# Mutational analysis of an antibody Fv against a DUF1902 protein

The binder covers a largely helical surface of a DUF1902 domain-containing protein from Rhizobiaceae, where charged side chains lie among leucines, together with adjoining strand and loop residues. All structures and binding outcomes are computed; none comes from a laboratory measurement.

Target sequence: MKTVSIIVRALWDEDAGVWVASSHDIDGLALGAETVELLEKKALAAITDLIELNGVDSDLPEIPIHFMAEHLAKIPNPAF

Starting Fv: VH: QVQLVQSGAEVKKPGASVKVSCKAFGYTFTSHFMHWVRQAPGQGLEWVGWIFPLLDDTNYAQKFQGRVTMTRDTSISTAYMELSRLRSDDTAVYYCARFGYGATPGGRTHYWGQGTMVTVSS VL: DIQMTQSPSSVSASVGDRVTIACRASQSISIELNWYQQRPGKAPQLLIYAASNLRSGVPSRFSGSGSGTDFTLTINSLQPEDFATYYCQQELSDPDTFGGGTKLEIK

Modelled complex:
């Protein structure tokens, strides 16, 4: 199956105090960083390394990377 | 084979600038950080900063802000570090290094240039 | 900036000995800690990444442990080629600060 894009999800690990990146589209991607900006660049480098090692089934001259970061926050309910 | 080849030793006077080059071989130059780390004689390692060539993005250690500029030429896979307003305590070996972040099963690999001695003396 | 405190600054040991080197971060860095070996006149070389993972080709006598703020490099059964300077480095955040180094000398 041809690779159309790679989705990288960044989640905040509250217990460890780090952003953690993973992907269902590329095996072996596991990274941490203090900020999402740093994590994104590390992820691009790591994806490049993994593709050079394992190959990718893609005809694209550039592979789109969807970097998605999410963080759950809570506020006190002012109407409570 | 991954290899980083740096420009030759430099002798400079205080107040001058130096520009060190680092030519990369054997990997995709644009999508990896290139770090610069220096080591004064008999001293430890000190991080200067990085460039991410794909995005032309940089980050420098605060002590070098305003004196260091990191650039690249992607057509020749070469990174540059320029340090201005040199003083004697800038005397050090300057290394470029490509840090890897996700090579499995081969393990994570960081590759270093051979170092460039920069001597600042009157 | 995250400060990395490395101890001892030097250690004298014999071939066959077991040596431990400590590295402490000024704040939690999770497991984002590297260990390097540097021989005189050479660039540093990565030994261990992410606190405990050996780089490909590094002998199994090297091991790393720790998380959070306290980390240890252990060399079991020292060999002649292990006499060098060792550095820790955090990779969680910029600047990528290094420890002060530990010089391992032959007794």
């Amino acid at each position: 199956m041809k690779t159309v894009s790679i989705i990288v999800r960044a989640l905040w690990d509250e217990d460890a105090g780090v952003w953690v990146a993973s992907s269902h589209d590329i095996d072996g991607l596991a990274l941490g960083a203090e900020t999402v900006e740093l994590l994104e660049k590390k992820a691009l480098a790591a994806i490049t390394d993994l593709i050079e090692l394992n190959g990718v089934d893609s005809d694209l001259p550039e592979i789109p990377i969807h970097f998605m970061a999410e963080h759950l926050a809570k506020i006190p309910n002012p109407a409570f | 084979q991954v290899q980083l080849v740096q420009s030759g030793a430099e002798v400079k006077k205080p107040g001058a600038s130096v520009k060190v080059s680092c030519k990369a071989f054997g990997y995709t130059f644009t999508s990896h950080f290139m770090h610069w780390v220096r080591q004064a004689p008999g001293q430890g390692l000190e991080w200067v900063g990085w460039i991410f060539p794909l995005l032309d993005d940089t980050n420098y250690a605060q002590k070098f802000q305003g004196r260091v500029t990191m650039t690249r030429d992607t057509s020749i896979s070469t990174a540059y570090m320029e340090l201005s307003r040199l003083r004697s305590d800038d005397t050090a070996v300057y290394y470029c290094a490509r840090f890897g972040y996700g090579a499995t099963p081969g393990g994570r690999t960081h590759y270093w240039g051979q170092g460039t001695m920069v001597t600042v003396s009157s | 900036d995250i400060q990395m405190t490395q101890s001892p600054s030097s250690v004298s040991a014999s071939v066959g000995d077991r040596v431990t080197i400590a590295c402490r971060a000024s704040q939690s860095i999770s497991i984002e800690l590297n260990w390097y070996q540097q021989r005189p006149g050479k660039a540093p070389q990565l030994l261990i990444y992410a606190a405990s993972n050996l780089r490909s080709g590094v002998p199994s006598r090297f091991s790393g442990s720790g998380s959070g703020t306290d980390f240890t490099l252990t060399i079991n059964s020292l060999q002649p080629e292990d006499f060098a300077t060792y550095y820790c480095q955090q990779e969680l955040s910029d600047p990528d600060t290094f420890g002060g180094g530990t010089k391992l000398e032959i007794k």

Binder residues are marked HC (heavy chain) or LC (light chain), and unmarked residues belong to the target. Numbering is sequential along each chain. Each candidate is compared with the parent sequence, the best design so far.

## Candidate 1

HC L54W and LC S93N replace a leucine that grazes L44 and a serine hydrogen-bonded to E34. Against the target, this form is predicted to perform worse than the parent sequence. LC N93 keeps the bond and HC W54 only brushes E62. HC T28 loses T48 and E52, which may explain the decline.

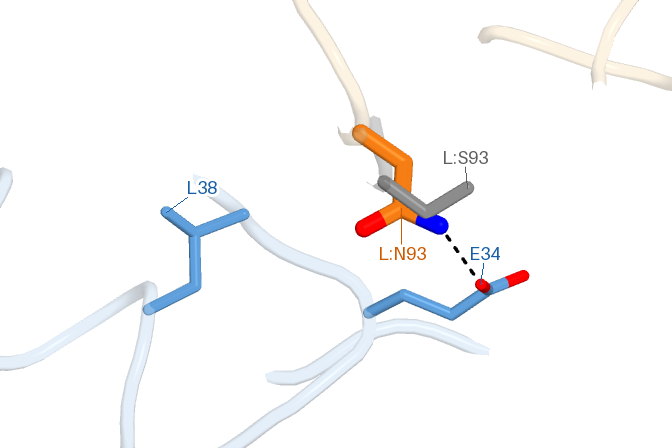
LC S93N near E34 and L38, with the old side chain gray, the new one orange and target residues blue. The close-ups each come from a single predicted structure, whose polar contacts are dashed; the discussion ignores those that don't recur across predictions.

## Candidate 2

HC T28I/S31R/R108K alters residues that, respectively, hydrogen-bond to E52, hydrogen-bond to T48 and skim A30. Carrying these mutations, the binder forms a much weaker predicted interaction than the parent sequence. Of the three, only HC R31 reaches the target, lightly at A45. Losing two small hydroxyl side chains plausibly loosens CDR-H1.

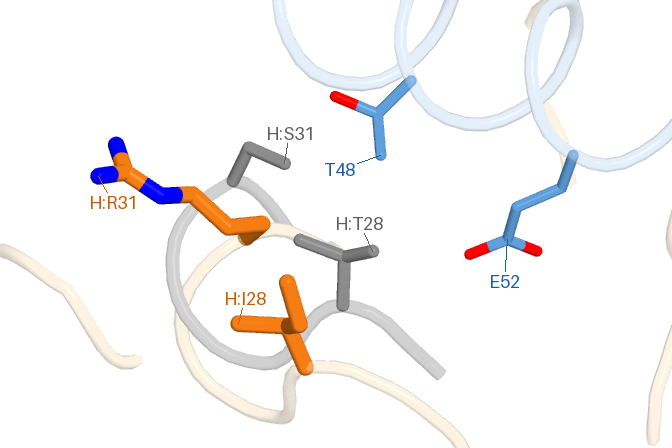
HC T28I/S31R with T48 and E52.

## Candidate 3

The binder is changed by HC Y27T/F52D and LC E32R, where the old residues lie lightly against E52, on K41 and L44, and on G32, respectively. Severe impairment of binding is predicted. The complex cannot be modelled reliably, so contacts offer no explanation.

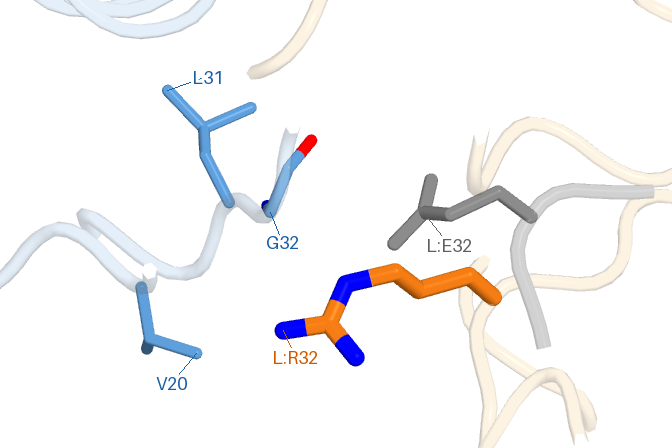
LC E32R with V20, L31 and G32.

## Candidate 4

HC T104Q/G107V/T109A modifies CDR-H3 at sites where only HC T104 meets the target, grazing G28, L50, L53 and N54. This form is predicted to outperform the parent sequence and replaces it. HC Q104 packs against L50 and L53 and hydrogen-bonds to N54, HC V107 covers D49 and L50, and HC A109 makes no lasting contact. Covering the helix's leucines probably helps.

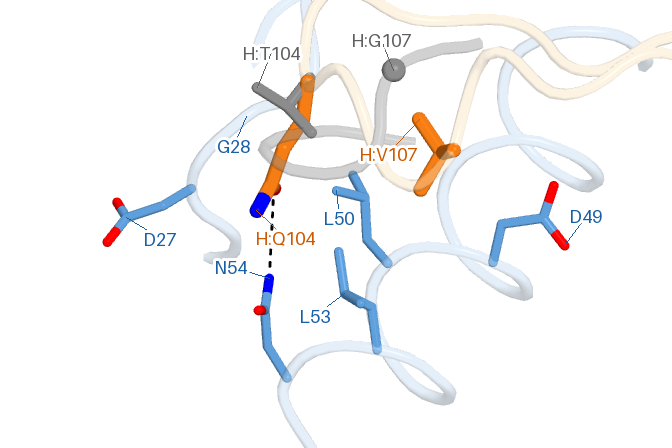
HC T104Q/G107V with D49, L50, L53 and N54.

## Candidate 5

HC L55T/D57G/Q104L replaces a light contact with K41, a salt bridge to it, and the glutamine bonded to N54. With these mutations, the modelled interaction is far weaker than that of the parent sequence. The bridge and bond vanish, and HC L104 rests on G28 and L50. Nonpolar packing apparently cannot repay the polar losses.

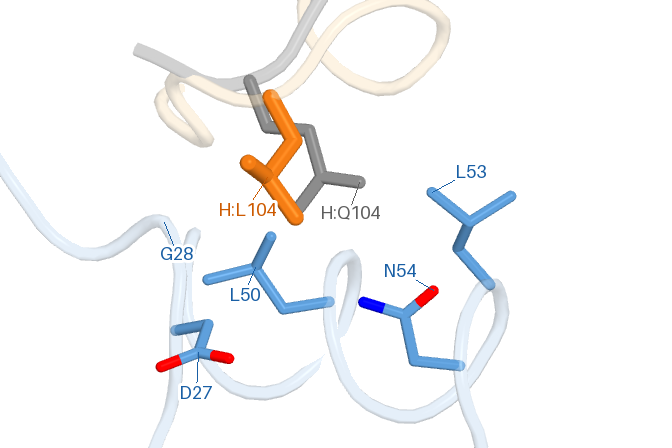
HC Q104L with G28, L50, L53 and N54.

## Candidate 6

HC G106E and LC P95T change a glycine that skims L53 and a proline without stable target contact. Enhanced binding is predicted, and both mutations are carried forward. HC E106 lies against L53, probably through its methylene groups, while HC Q104 trades L53 and N54 for G28. LC T95 gains no contact, though its contribution cannot be excluded.

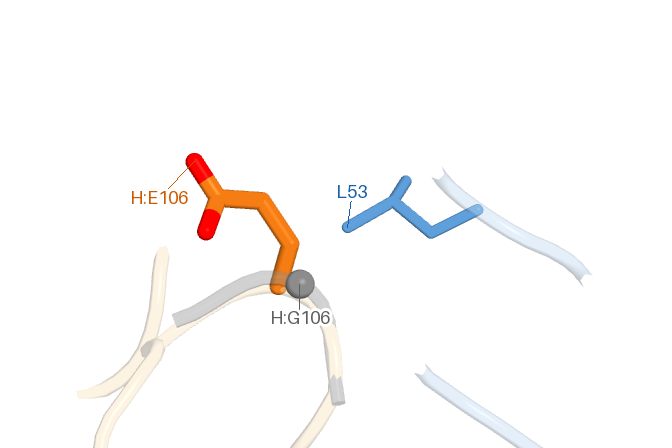
HC G106E with L53.

## Candidate 7

HC L54I/Y101W alters residues that graze L44 and rest on K42, respectively. This form is expected to perform far worse than the parent sequence. HC I54 loses contact, while HC W101 keeps K42 and adds A46. The backbone bond from HC S31 to A45 disappears, but the contacts do not readily explain so large a decline.

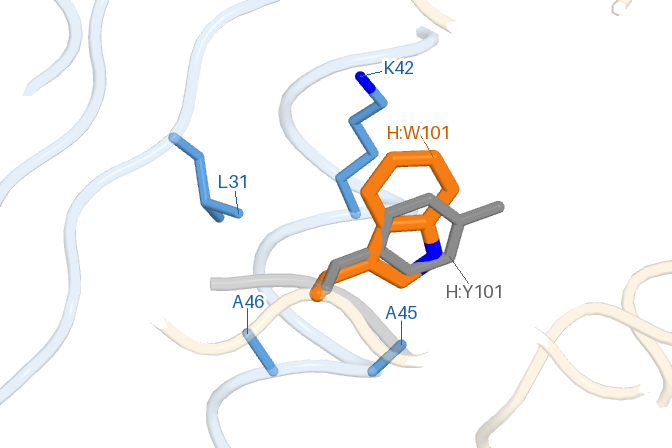
HC Y101W with K42 and A46.

## Candidate 8

HC H32Y/F33Y replaces a histidine engaging A45, T48 and D49 and a phenylalanine spanning L38, K41 and K42. Carrying both tyrosines, the binder forms a much weaker computed interaction than the parent sequence. The packing partners remain, but hydrogen bonds to the A45 backbone are lost, as are HC T28 contacts. The larger side chains may displace CDR-H1.

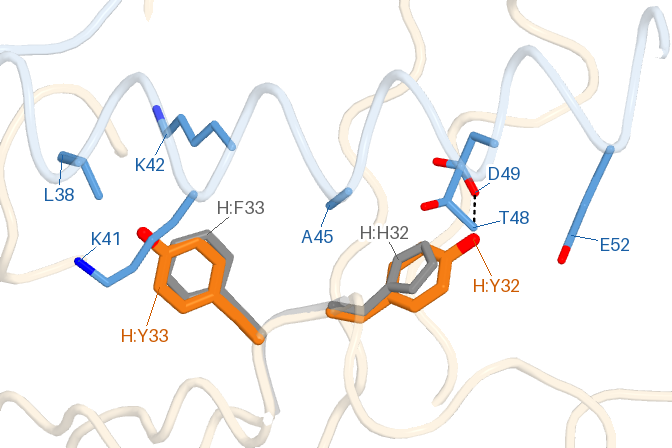
HC H32Y/F33Y with L38, K41, K42, A45, T48 and D49.

## Candidate 9

HC F52I and LC E91D/L92N change the ring on K41 and L44, a residue backbone-bonded to K42, and the leucine on V18, A33 and E34. Impaired binding is predicted. LC D91 adds a salt bridge to K42, but HC I52 loses L44, and LC N92 loses V18 and A33. The lost hydrophobic packing seems to outweigh the new charge pair.

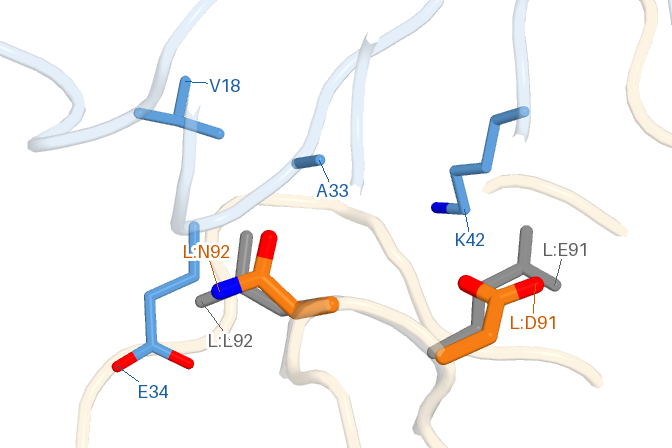
LC E91D/L92N with V18, A33, E34 and K42.

## Candidate 10

HC S31V/F33S/R98N replaces the serine bonded to A45 and T48, the ring across L38, K41 and K42, and the arginine paired with D49. This form performs far worse than the parent sequence in the prediction. HC V31 merely packs against T48, and the other two disengage. Weakened anchoring along the helix is the likely cause.

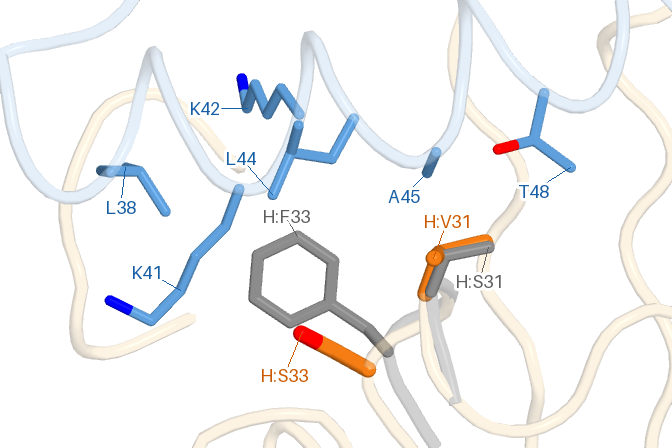
HC S31V/F33S with L38, K41, K42, A45 and T48.

## Candidate 11

HC S31K/R98P/G102S alters the partner of A45 and T48, the salt bridge to D49, and a glycine brushing A30, L31 and A46. The resulting interaction is predicted to be much weaker than that of the parent sequence. HC K31 lies on T48 without hydrogen bonding, and HC P98 loses contact. HC S102 hydrogen-bonds to D49, apparently a poor substitute for charge pairing.

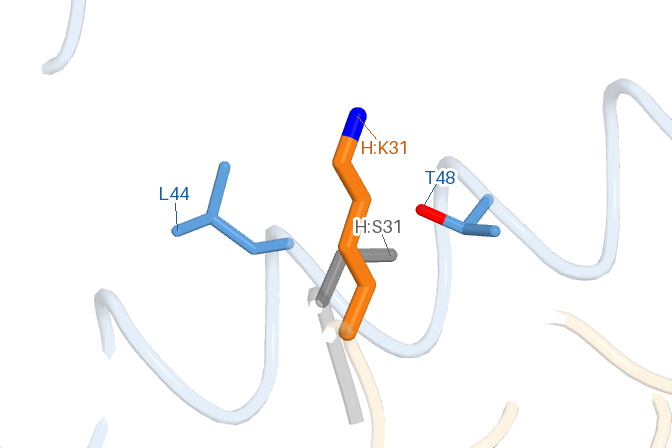
HC S31K with L44 and T48.

## Candidate 12

The binder is changed by HC Q104T/A109N, replacing a glutamine on G28 and L50 and an alanine without stable contact. No net effect on binding is predicted, and the parent sequence stays. HC T104 only grazes G28 and HC N109 remains unengaged, while HC A103 gains contacts with G28 and A30. The glutamine appears dispensable here, perhaps because its neighbour compensates.

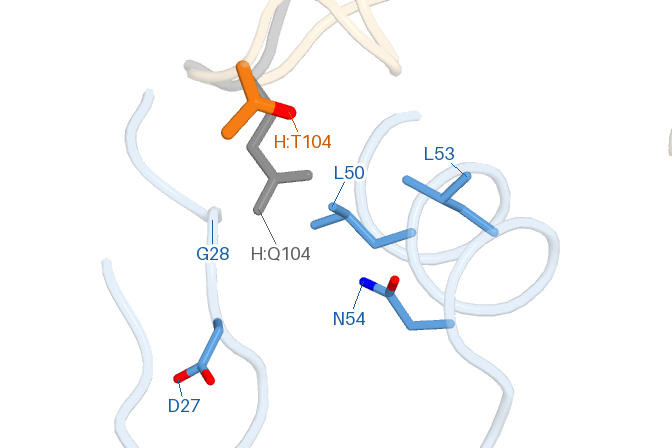
HC Q104T with G28 and L50.

## Candidate 13

HC F52V/R98S and LC E91T replace the ring on K41 and L44, the arginine bridging to D49, and the glutamate backbone-bonded to K42. Against the target, this form is predicted to fare far worse than the parent sequence. LC T91 preserves its bond, whereas both HC positions lose contact, making them the likelier causes.

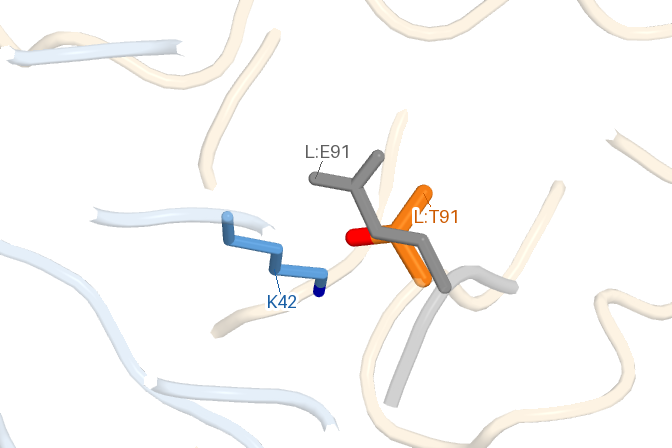
LC E91T with K42.

## Candidate 14

HC T28S/F52V trims the threonine on T48 and E52 and the ring on K41 and L44. Carrying this pair, the binder forms a weaker modelled interaction than the parent sequence. HC S28 makes only a backbone hydrogen bond with E52, and HC V52 retains only K41. Reduced packing against T48 and L44 probably accounts for the loss.

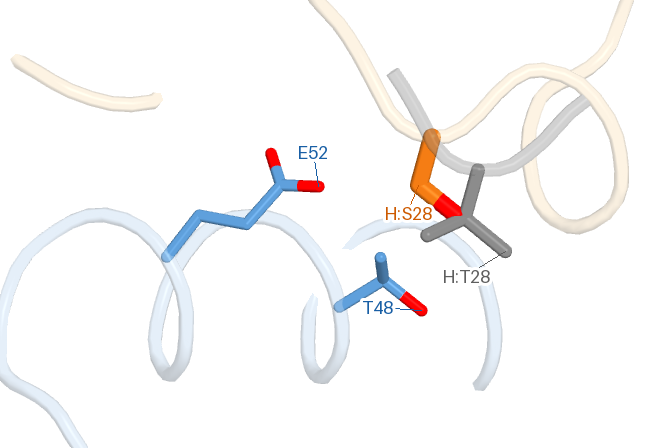
HC T28S with T48 and E52.

## Candidate 15

HC D57G/R98S/V107M changes the salt-bridge partners of K41 and D49 and the valine on D49 and L50. What follows is a large predicted impairment of binding. HC M107 extends its packing to L53, but both bridges disappear, and their loss presumably dominates.

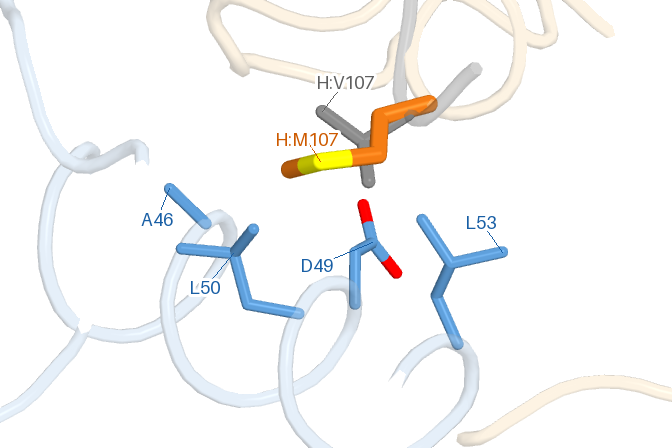
HC V107M with D49, L50 and L53.

## Candidate 16

HC H32T/F33Q/G102V replaces two rings lining the helix from L38 to D49 and the glycine near A30, L31 and A46. The computed performance of this form falls far below that of the parent sequence. HC T32 keeps only A45, and HC Q33 only K41. HC V102 gains A46, D49 and L50, seemingly too little to replace the rings.

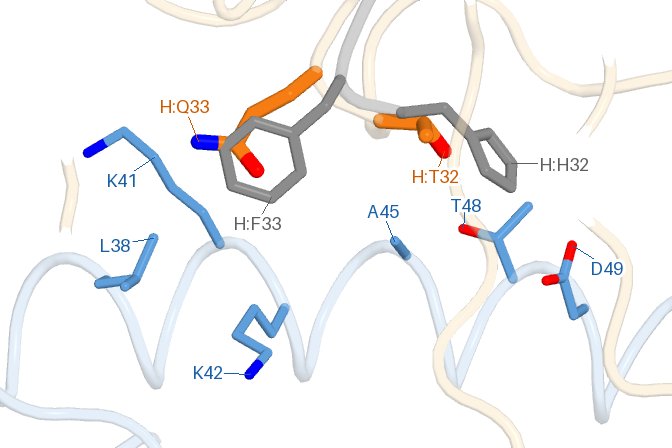
HC H32T/F33Q with L38, K41, K42, A45, T48 and D49.

## Candidate 17

HC F33Q/W50Y/V107K alters the ring across L38, K41 and K42, a second ring on K41, and the valine on D49 and L50. With these mutations, the predicted interaction is far weaker than that of the parent sequence. HC Q33 retains only K41, HC Y50 hydrogen-bonds to it, and HC K107 shifts to L53. Polar replacements probably cover L38 and L50 poorly.

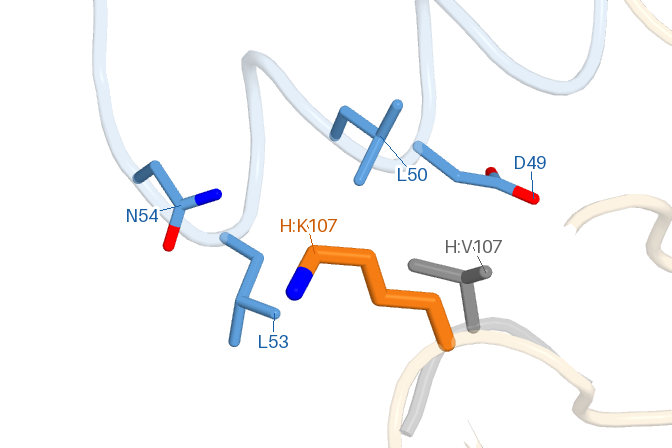
HC V107K with D49, L50 and L53.

## Candidate 18

The binder is changed by HC P53I/L55Y and LC R55M; of the old residues, only HC L55 steadily contacts the target, at K41. Enhanced binding is predicted, and all three mutations are kept. HC Y55 lies across E40, K41 and L44 and hydrogen-bonds to E40, while the other two remain unengaged. A ring tipped with a hydroxyl plausibly suits this mixed patch, although its effect is not isolated.

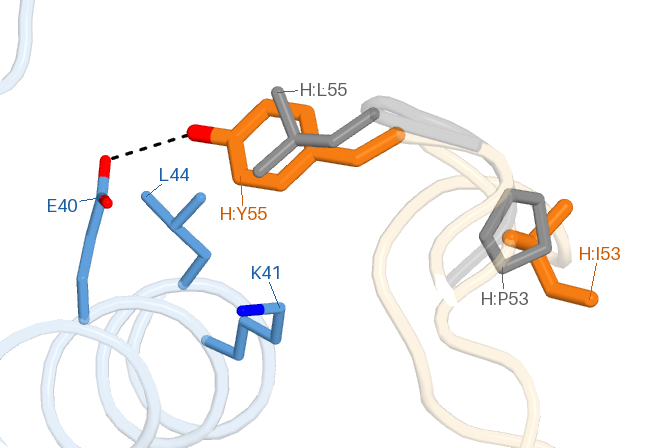
HC P53I/L55Y with E40, K41 and L44.

## Final design and target preferences

Candidate 18 is the best design overall, with predicted binding far better than that of the starting Fv. It carries HC P53I/L55Y/T104Q/G106E/G107V/T109A and LC R55M/P95T.

Final sequence: VH: QVQLVQSGAEVKKPGASVKVSCKAFGYTFTSHFMHWVRQAPGQGLEWVGWIFILYDDTNYAQKFQGRVTMTRDTSISTAYMELSRLRSDDTAVYYCARFGYGAQPEVRAHYWGQGTMVTVSS VL: DIQMTQSPSSVSASVGDRVTIACRASQSISIELNWYQQRPGKAPQLLIYAASNLMSGVPSRFSGSGSGTDFTLTINSLQPEDFATYYCQQELSDTDTFGGGTKLEIK

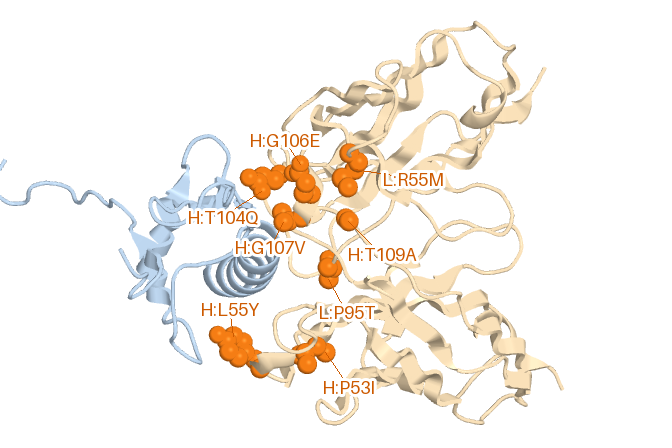
The final complex, with the target pale blue, the binder pale orange and side chains that differ from the start as orange spheres.

Because the mutations come in groups, preferences at single positions are inferences. The predictions favor complementary charges on the helix, with HC D57 facing K41 and HC R98 facing D49. They favor phenylalanines at HC 33 and HC 52 over L38, L44 and the lysine stems, and HC T28, HC S31 and HC H32 for close hydrogen bonding to E52, T48 and D49.

Around this core, the predictions favor broader packing: tyrosine at HC 55 beside E40, valine at HC 107 on L50, a side chain reaching L53 from HC 106, and leucine at LC 92 on V18 and A33. HC 104 appears to accept glutamine or threonine. They disfavor removing either salt bridge, shrinking the core rings or enlarging the CDR-H1 contact residues, even when new contacts form elsewhere.